The starting design is a 79-residue minibinder that lays its second, third and fourth helices against a three-helix bundle dimerization domain-containing protein from an unclassified Pseudarthrobacter. The structures are all computed, and each verdict on binding comes from a predicted interface score, not a measurement.

Target sequence: MSDDPKEPLVLRLVERLAASYPELPRDHIEGVVAEEYDVLDHHARIRTYIPILVERSAWNRLHREGTRLSP

Starting design: PSRLERARRIIERYERRLKRRGKRGEKAMRAVEIMANHVLNGVEPSPERLEEFRRLVDAMPDDIFEIVREFAREILAVQ

Here is the predicted structure of the unmutated complex.
């Protein structure tokens, strides 16, 4: 079995966001996280900052969407 | 211009932008400094530095965070 270290971090982030926004489709949350990661991931050798930045930016996007969905 | 010189130019521009935002921007300059040291030296940050960076990011107002995110995008691409 191969371990993909990026994939487990992404899965945990998606799970946390999905728990906070149960009304949003999981595919949408996954797309937002992937998009924010793609903005920062330029084949950097040390990528330890990227998950911290992605978490904040993905949360900001979904929070704005969540507050707009309220009737 | 060398890779190091391009990186220094990016750092200077973003620190100037942050300084113009007053005290809120000055607090965020530490996050820029932490990332810049990593990129310039090519070494992995310590767990202590990462925890400091996360605390700084969590405390930033949205407008300051956007400046820091733009900096990260540019400086990581220089590698």

The target offers a loop followed by a helix, with Y49, I52 and L53 forming a hydrophobic patch. The binder surrounds Y49 with I34, M35, H38, P45, L50 and F53, while its V57 and F65 lie further along the target helix. Binder D62 and R69 form salt bridges with target R56 and E36, respectively, and binder L76 rests against target A44 and I50. Each variant is compared with the parent sequence, meaning the best design so far, and all mutations are in the binder.

The first variant, L50F, is predicted to be neutral. In helix 3, the leucine lies against target T48 and Y49, and the phenylalanine keeps T48 while trading Y49 for I52. Binder Q79 picks up the target loop as H38 lets go of target I46. The site seems to have room for a larger hydrophobic group without rewarding it, and the parent stays.

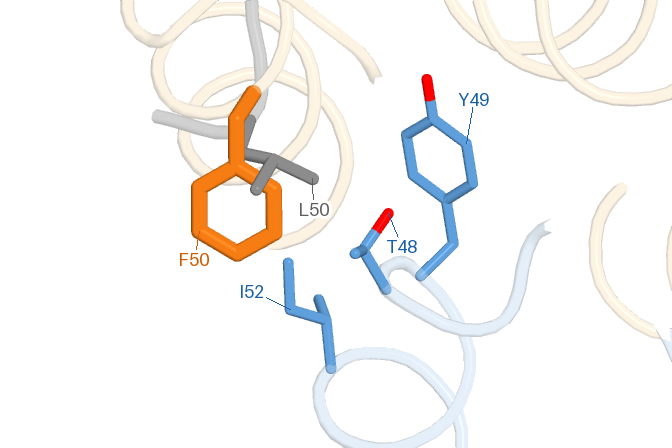
L50F beside target T48, Y49 and I52, with the old side chain in gray, the new one in orange and the target's residues in blue. Each close-up shows one of several predicted models, with close polar atoms joined by dashes; the text goes by what most predictions agree on, which may be fewer bonds.

With D58E, predicted affinity is essentially unchanged. This helix 3 position only grazes target R56, whether it holds aspartate or glutamate. An extra methylene preserves the charge and creates no salt bridge, and the mutation is not kept.

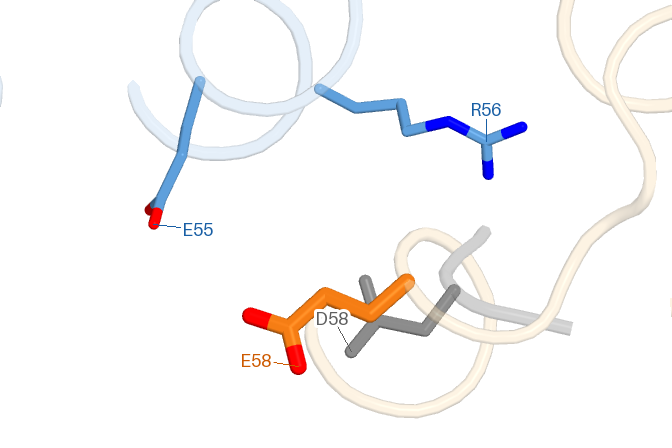
D58E with target E55 and R56.

F53I also scores level with the parent. The phenylalanine, in helix 3, spans target Y49, I52 and L53, whereas the smaller isoleucine reaches only Y49 and I52. Binder I34 and H38 lose contacts too, but binder E44 gains hydrogen bonds to target R47 and T48. These changes may offset one another, and F53 remains.

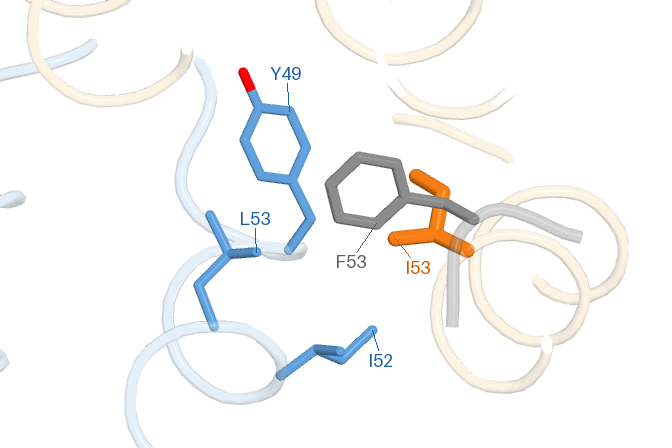
F53I with target Y49, I52 and L53.

The pair G25A and D58N brings a large increase in predicted affinity. Position 25, in helix 2, has no steady target contact as either residue, and N58 grazes target R56 just as the aspartate did. The differences appear elsewhere: binder V39 now meets target I46, L50 reaches I52, and V57 reaches L53, while binder I34 loses its backbone hydrogen bond to target Y49.

Alanine favors a helix more than glycine does, so it may steady helix 2, and asparagine removes a negative charge near target E55. Either could help the binder settle onto the hydrophobic patch, but this variant cannot separate them. Both mutations are carried into the new parent sequence.

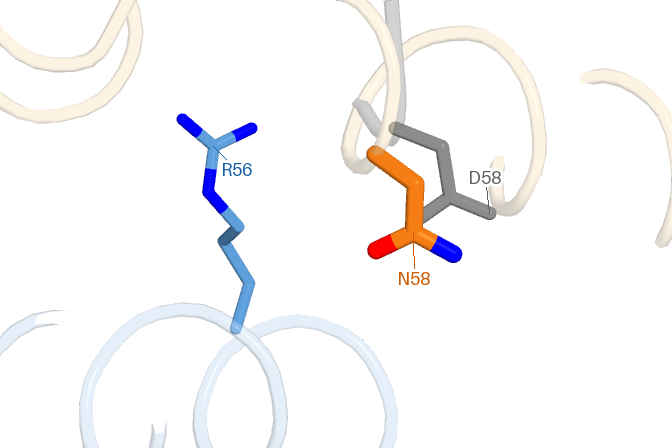
D58N with target R56.

Combining H38D and L76I is predicted to be strongly deleterious. In the parent, H38 of helix 2 contacts target I46 and Y49 and hydrogen-bonds to the tyrosine. L76 of helix 4 now touches the same two residues, and its backbone hydrogen-bonds to that of target R45. The variant cannot be placed on the target with confidence, so there are no new contacts to read. A carboxylate beside hydrophobic groups and a β-branched residue in a helix are both plausible liabilities, and the pair is dropped.

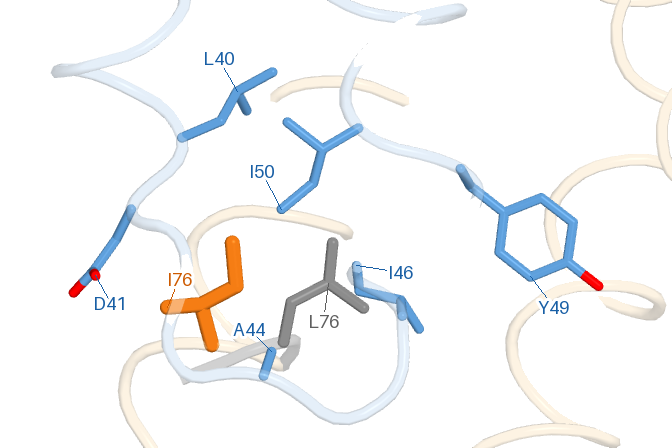
L76I with target L40, A44, I46, Y49 and I50.

R69Q together with L76I is far inferior by the score. Glutamine, in helix 4, replaces the salt bridge to target E36 with a hydrogen bond to target S57. Isoleucine keeps target I46 but loses Y49 and the backbone bond to R45. Binder H38 and V39 also shift from I46 toward R45, suggesting a disturbed grip on the target loop. L76I has now appeared in two poorly scoring variants, though each had a second mutation that could be responsible.

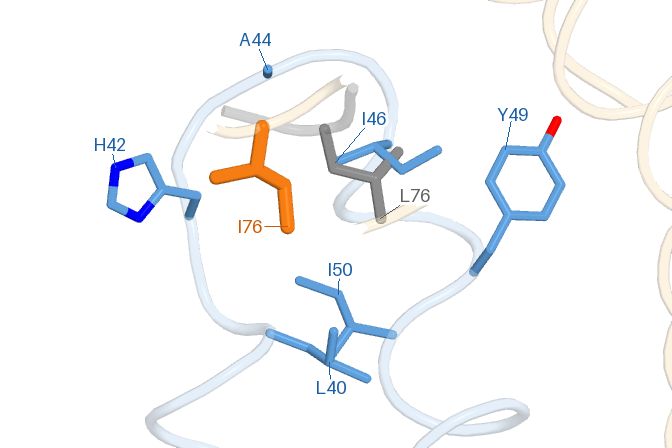
L76I with target L40, A44, I46, Y49 and I50.

When M35F is paired with E66Y, predicted affinity decreases sharply. Phenylalanine in helix 2 lies against target Y49, as methionine did. In helix 4, E66 only brushed target R64, and the tyrosine hydrogen-bonds to target N60. Meanwhile binder L76 slides from Y49 toward target L40 and A44, and binder R54 approaches the like charge of target R16. Two bulky rings may nudge the binder out of position, but the contacts do not clearly account for so large a drop. Neither is kept.

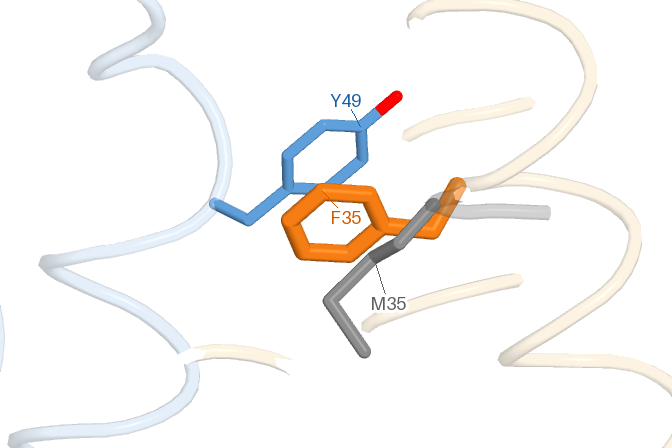
M35F with target Y49.

K19A is predicted to be neutral. The position lies in helix 1, and neither lysine nor alanine makes steady contact with the target. Binder L76 exchanges target Y49 for I50 at no apparent cost, a useful reminder that individual contacts can move without changing the outcome. The parent keeps K19.

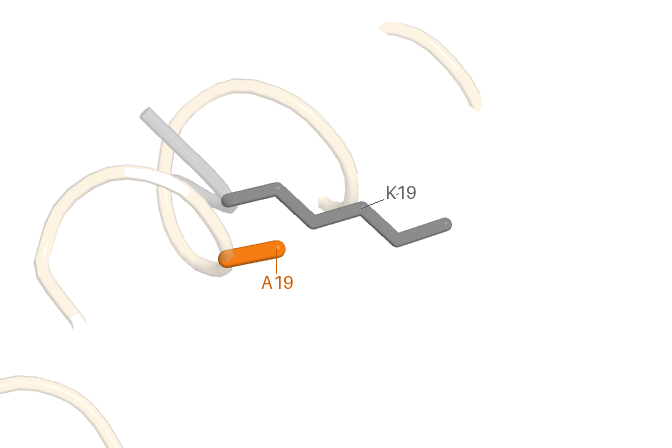
K19A, with no target residue near enough to be drawn.

M35I with N58L leaves predicted affinity about where it was. Isoleucine maintains the contact with target Y49. L58 leans against target R56 and hydrogen-bonds to it through the backbone, more engagement than asparagine had, yet the pair yields no gain and is not adopted. Binder R54 again nears target R16 and L76 again leaves Y49, so those two shifts alone are unlikely to explain the result for M35F with E66Y.

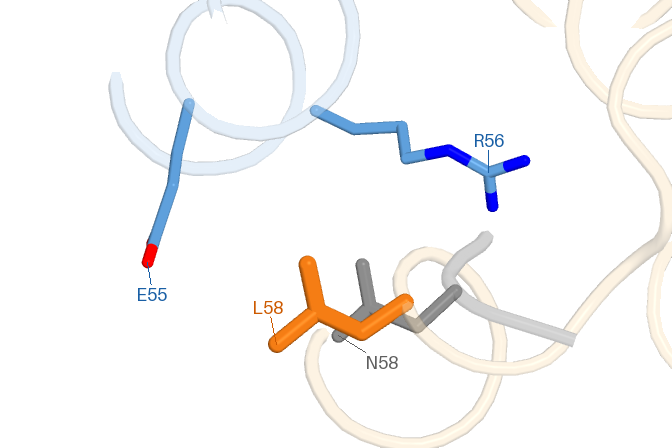
N58L with target E55 and R56.

The variant carrying L50I and R69N scores far below the parent. L50 touched target T48, Y49 and I52, but isoleucine retains only T48. Asparagine is short and uncharged, and in place of the salt bridge it makes only glancing contact with target E36, L40, L53 and S57. Binder V57 also loses target L53. The hydrophobic contact and the ion pair weaken together, so either mutation could account for the drop, and both are discarded.

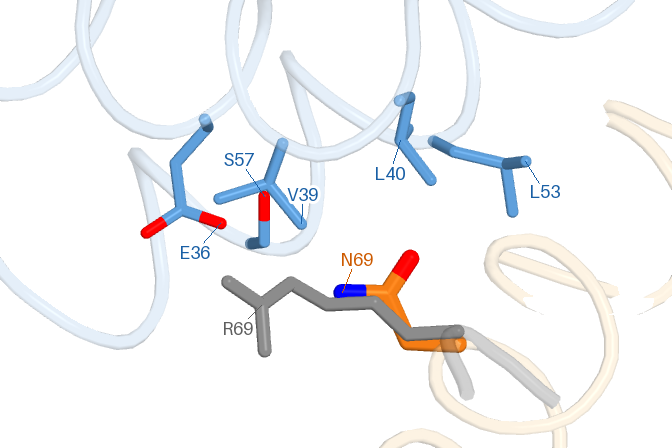
R69N with target E36, V39, L40, L53 and S57.

For V32I and R69E, the predicted effect is strongly deleterious. Position 32, in helix 2, has no steady target contact before or after. At 69, an attractive pair becomes two carboxylates close together, E69 on the binder and E36 on the target, and binder L50, V57 and L76 each lose a hydrophobic partner. Repulsion is the natural reading, although V32I could act through the binder's fold. All three replacements of R69 so far lose the salt bridge and fare badly, each alongside a different mutation.

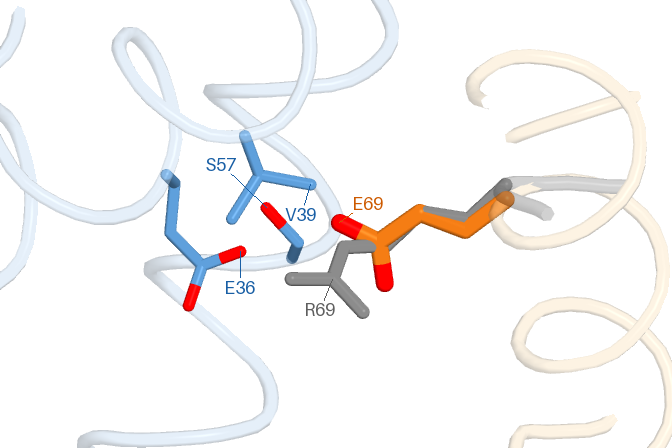
R69E with target E36, V39 and S57.

L76K, on its own, causes a large decrease in predicted affinity. The leucine rested against target I46 and Y49 while its backbone bonded to R45, and with lysine the prediction no longer settles on a reliable binding mode. Here the loss belongs to a single position. A charged amine is probably a poor substitute for a hydrophobic side chain tucked against the target loop, and L76 stays.

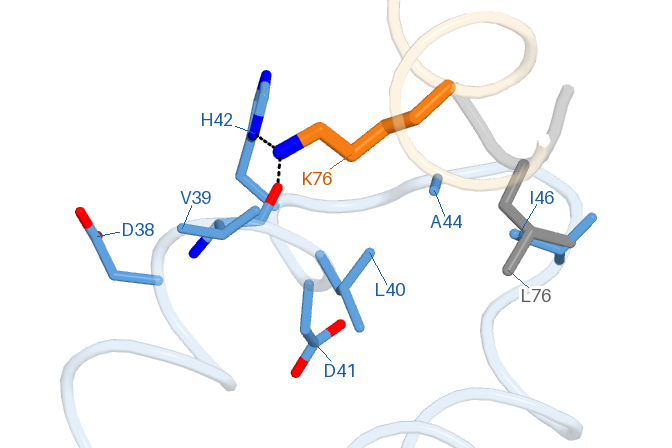
L76K with target V39, L40, D41, A44 and I46.

Shortening an acidic side chain with E66D has no appreciable predicted effect. The glutamate's faint contact with target R64 disappears, and aspartate finds no steady replacement. That contact evidently contributes little, and the parent is unchanged.

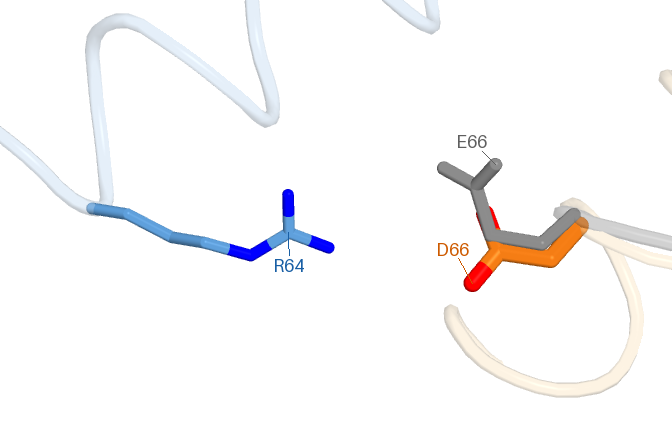
E66D with target R64.

N58T is neither superior nor inferior by the score. Threonine makes a backbone hydrogen bond to target R56, while binder P45 loses target T48 and L76 loses Y49. Since threonine and leucine are both tolerated here, the asparagine amide seems to have no special role. If position 58 contributed to the earlier gain, loss of the negative charge is the likelier reason. N58 is retained.

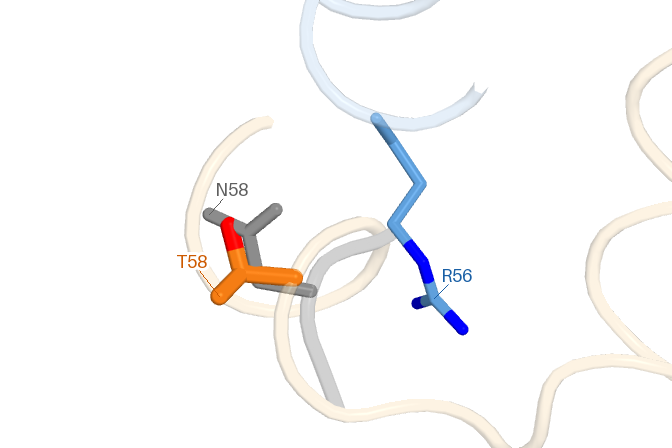
N58T with target R56.

Making M35A and D62S together lowers predicted affinity substantially. Alanine scarcely reaches target Y49, which methionine covered. Serine, at the start of helix 4, still hydrogen-bonds to target R56 but cannot supply the charge for a salt bridge. A new backbone bond from binder N58 to R56 does not make up the difference. Each mutation weakens a separate interaction, so their shares of the loss are unknown, and neither goes forward.

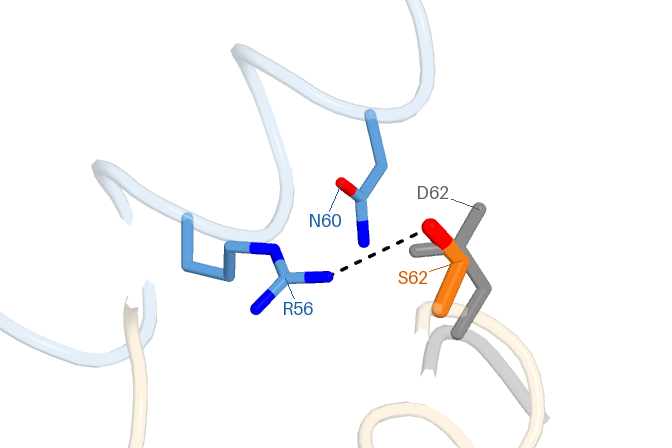
D62S with target R56 and N60.

H38F combined with V68Y is far inferior by the score. Phenylalanine keeps a ring at 38 but cannot make the histidine's hydrogen bond to target Y49. Tyrosine adds considerable bulk in helix 4, where valine only just touched target L53. No dependable arrangement of the complex emerges, leaving a lost hydrogen bond and crowding as possibilities only. The parent keeps both residues.

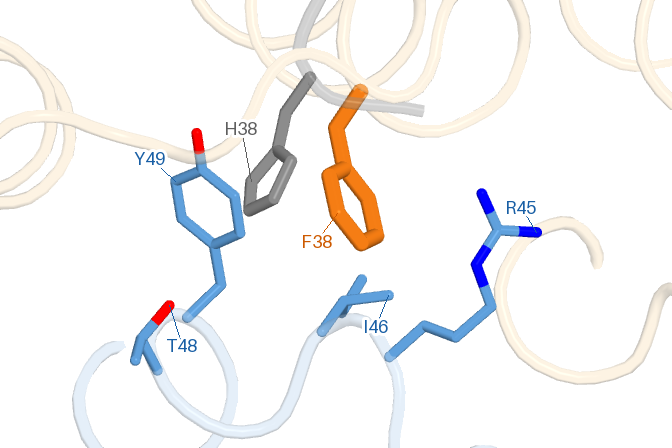
H38F with target R45, I46, T48 and Y49.

V43G is predicted to be beneficial, by a clear margin. The residue sits in the loop between binder helices 2 and 3, and has no steady target contact as valine or glycine. Its neighbor E44, however, gains a hydrogen bond to target T48, while binder V57 loses target L53. Glycine allows backbone angles that valine resists and may let the loop fit the target better. The E44 bond may not be the whole explanation, since it also appeared with the neutral F53I. This variant becomes the parent sequence.

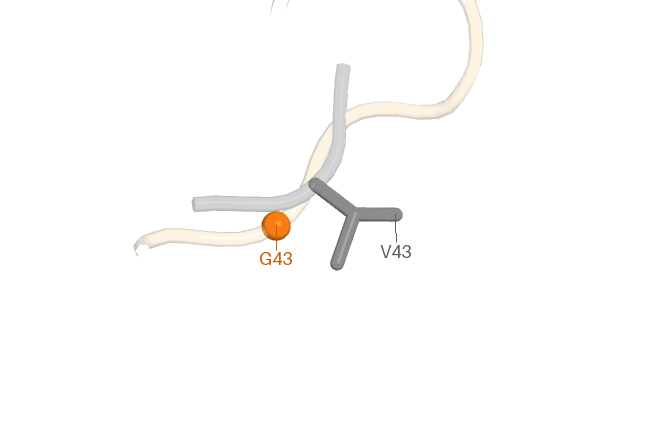
V43G, with no target residue close enough to be drawn.

The best design of the run thus carries G25A, V43G and D58N. It is far superior to the start by the score, and its interface is predicted with confidence.

Final design: PSRLERARRIIERYERRLKRRGKRAEKAMRAVEIMANHVLNGGEPSPERLEEFRRLVNAMPDDIFEIVREFAREILAVQ

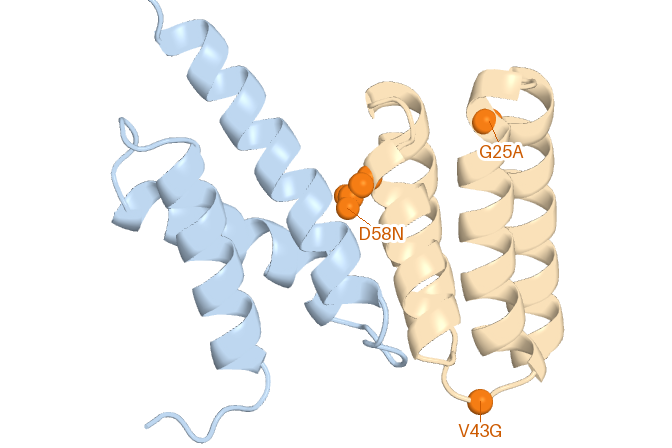
The whole final complex, with the target in pale blue, the binder in pale orange and the side chains that differ from the start as orange spheres.

For this target, the predictions favor hydrophobic cover over I46, Y49, I52 and L53, supplied by binder I34, M35, V39, P45, L50, F53, V57, F65 and L76. Some reshaping is tolerated at 35, 50 and 53, but lysine should be avoided at 76, where leucine is the safest choice. Histidine at 38 suits the target by combining a ring with a hydrogen bond to Y49. Around this patch, the favored designs keep complementary charges, binder R69 against target E36 and D62 against target R56. Removing or reversing those charges, trimming 35 to alanine, replacing H38, or adding aromatics at 35, 66 or 68 all accompany large predicted losses, though only in paired mutations.

The predicted gains come from positions that hardly touch the target: glycine in the loop at 43, and helix-favoring alanine at 25 together with an uncharged residue at 58. The predictions therefore favor preserving the hydrophobic patch and both salt bridges while adjusting the framework that presents them.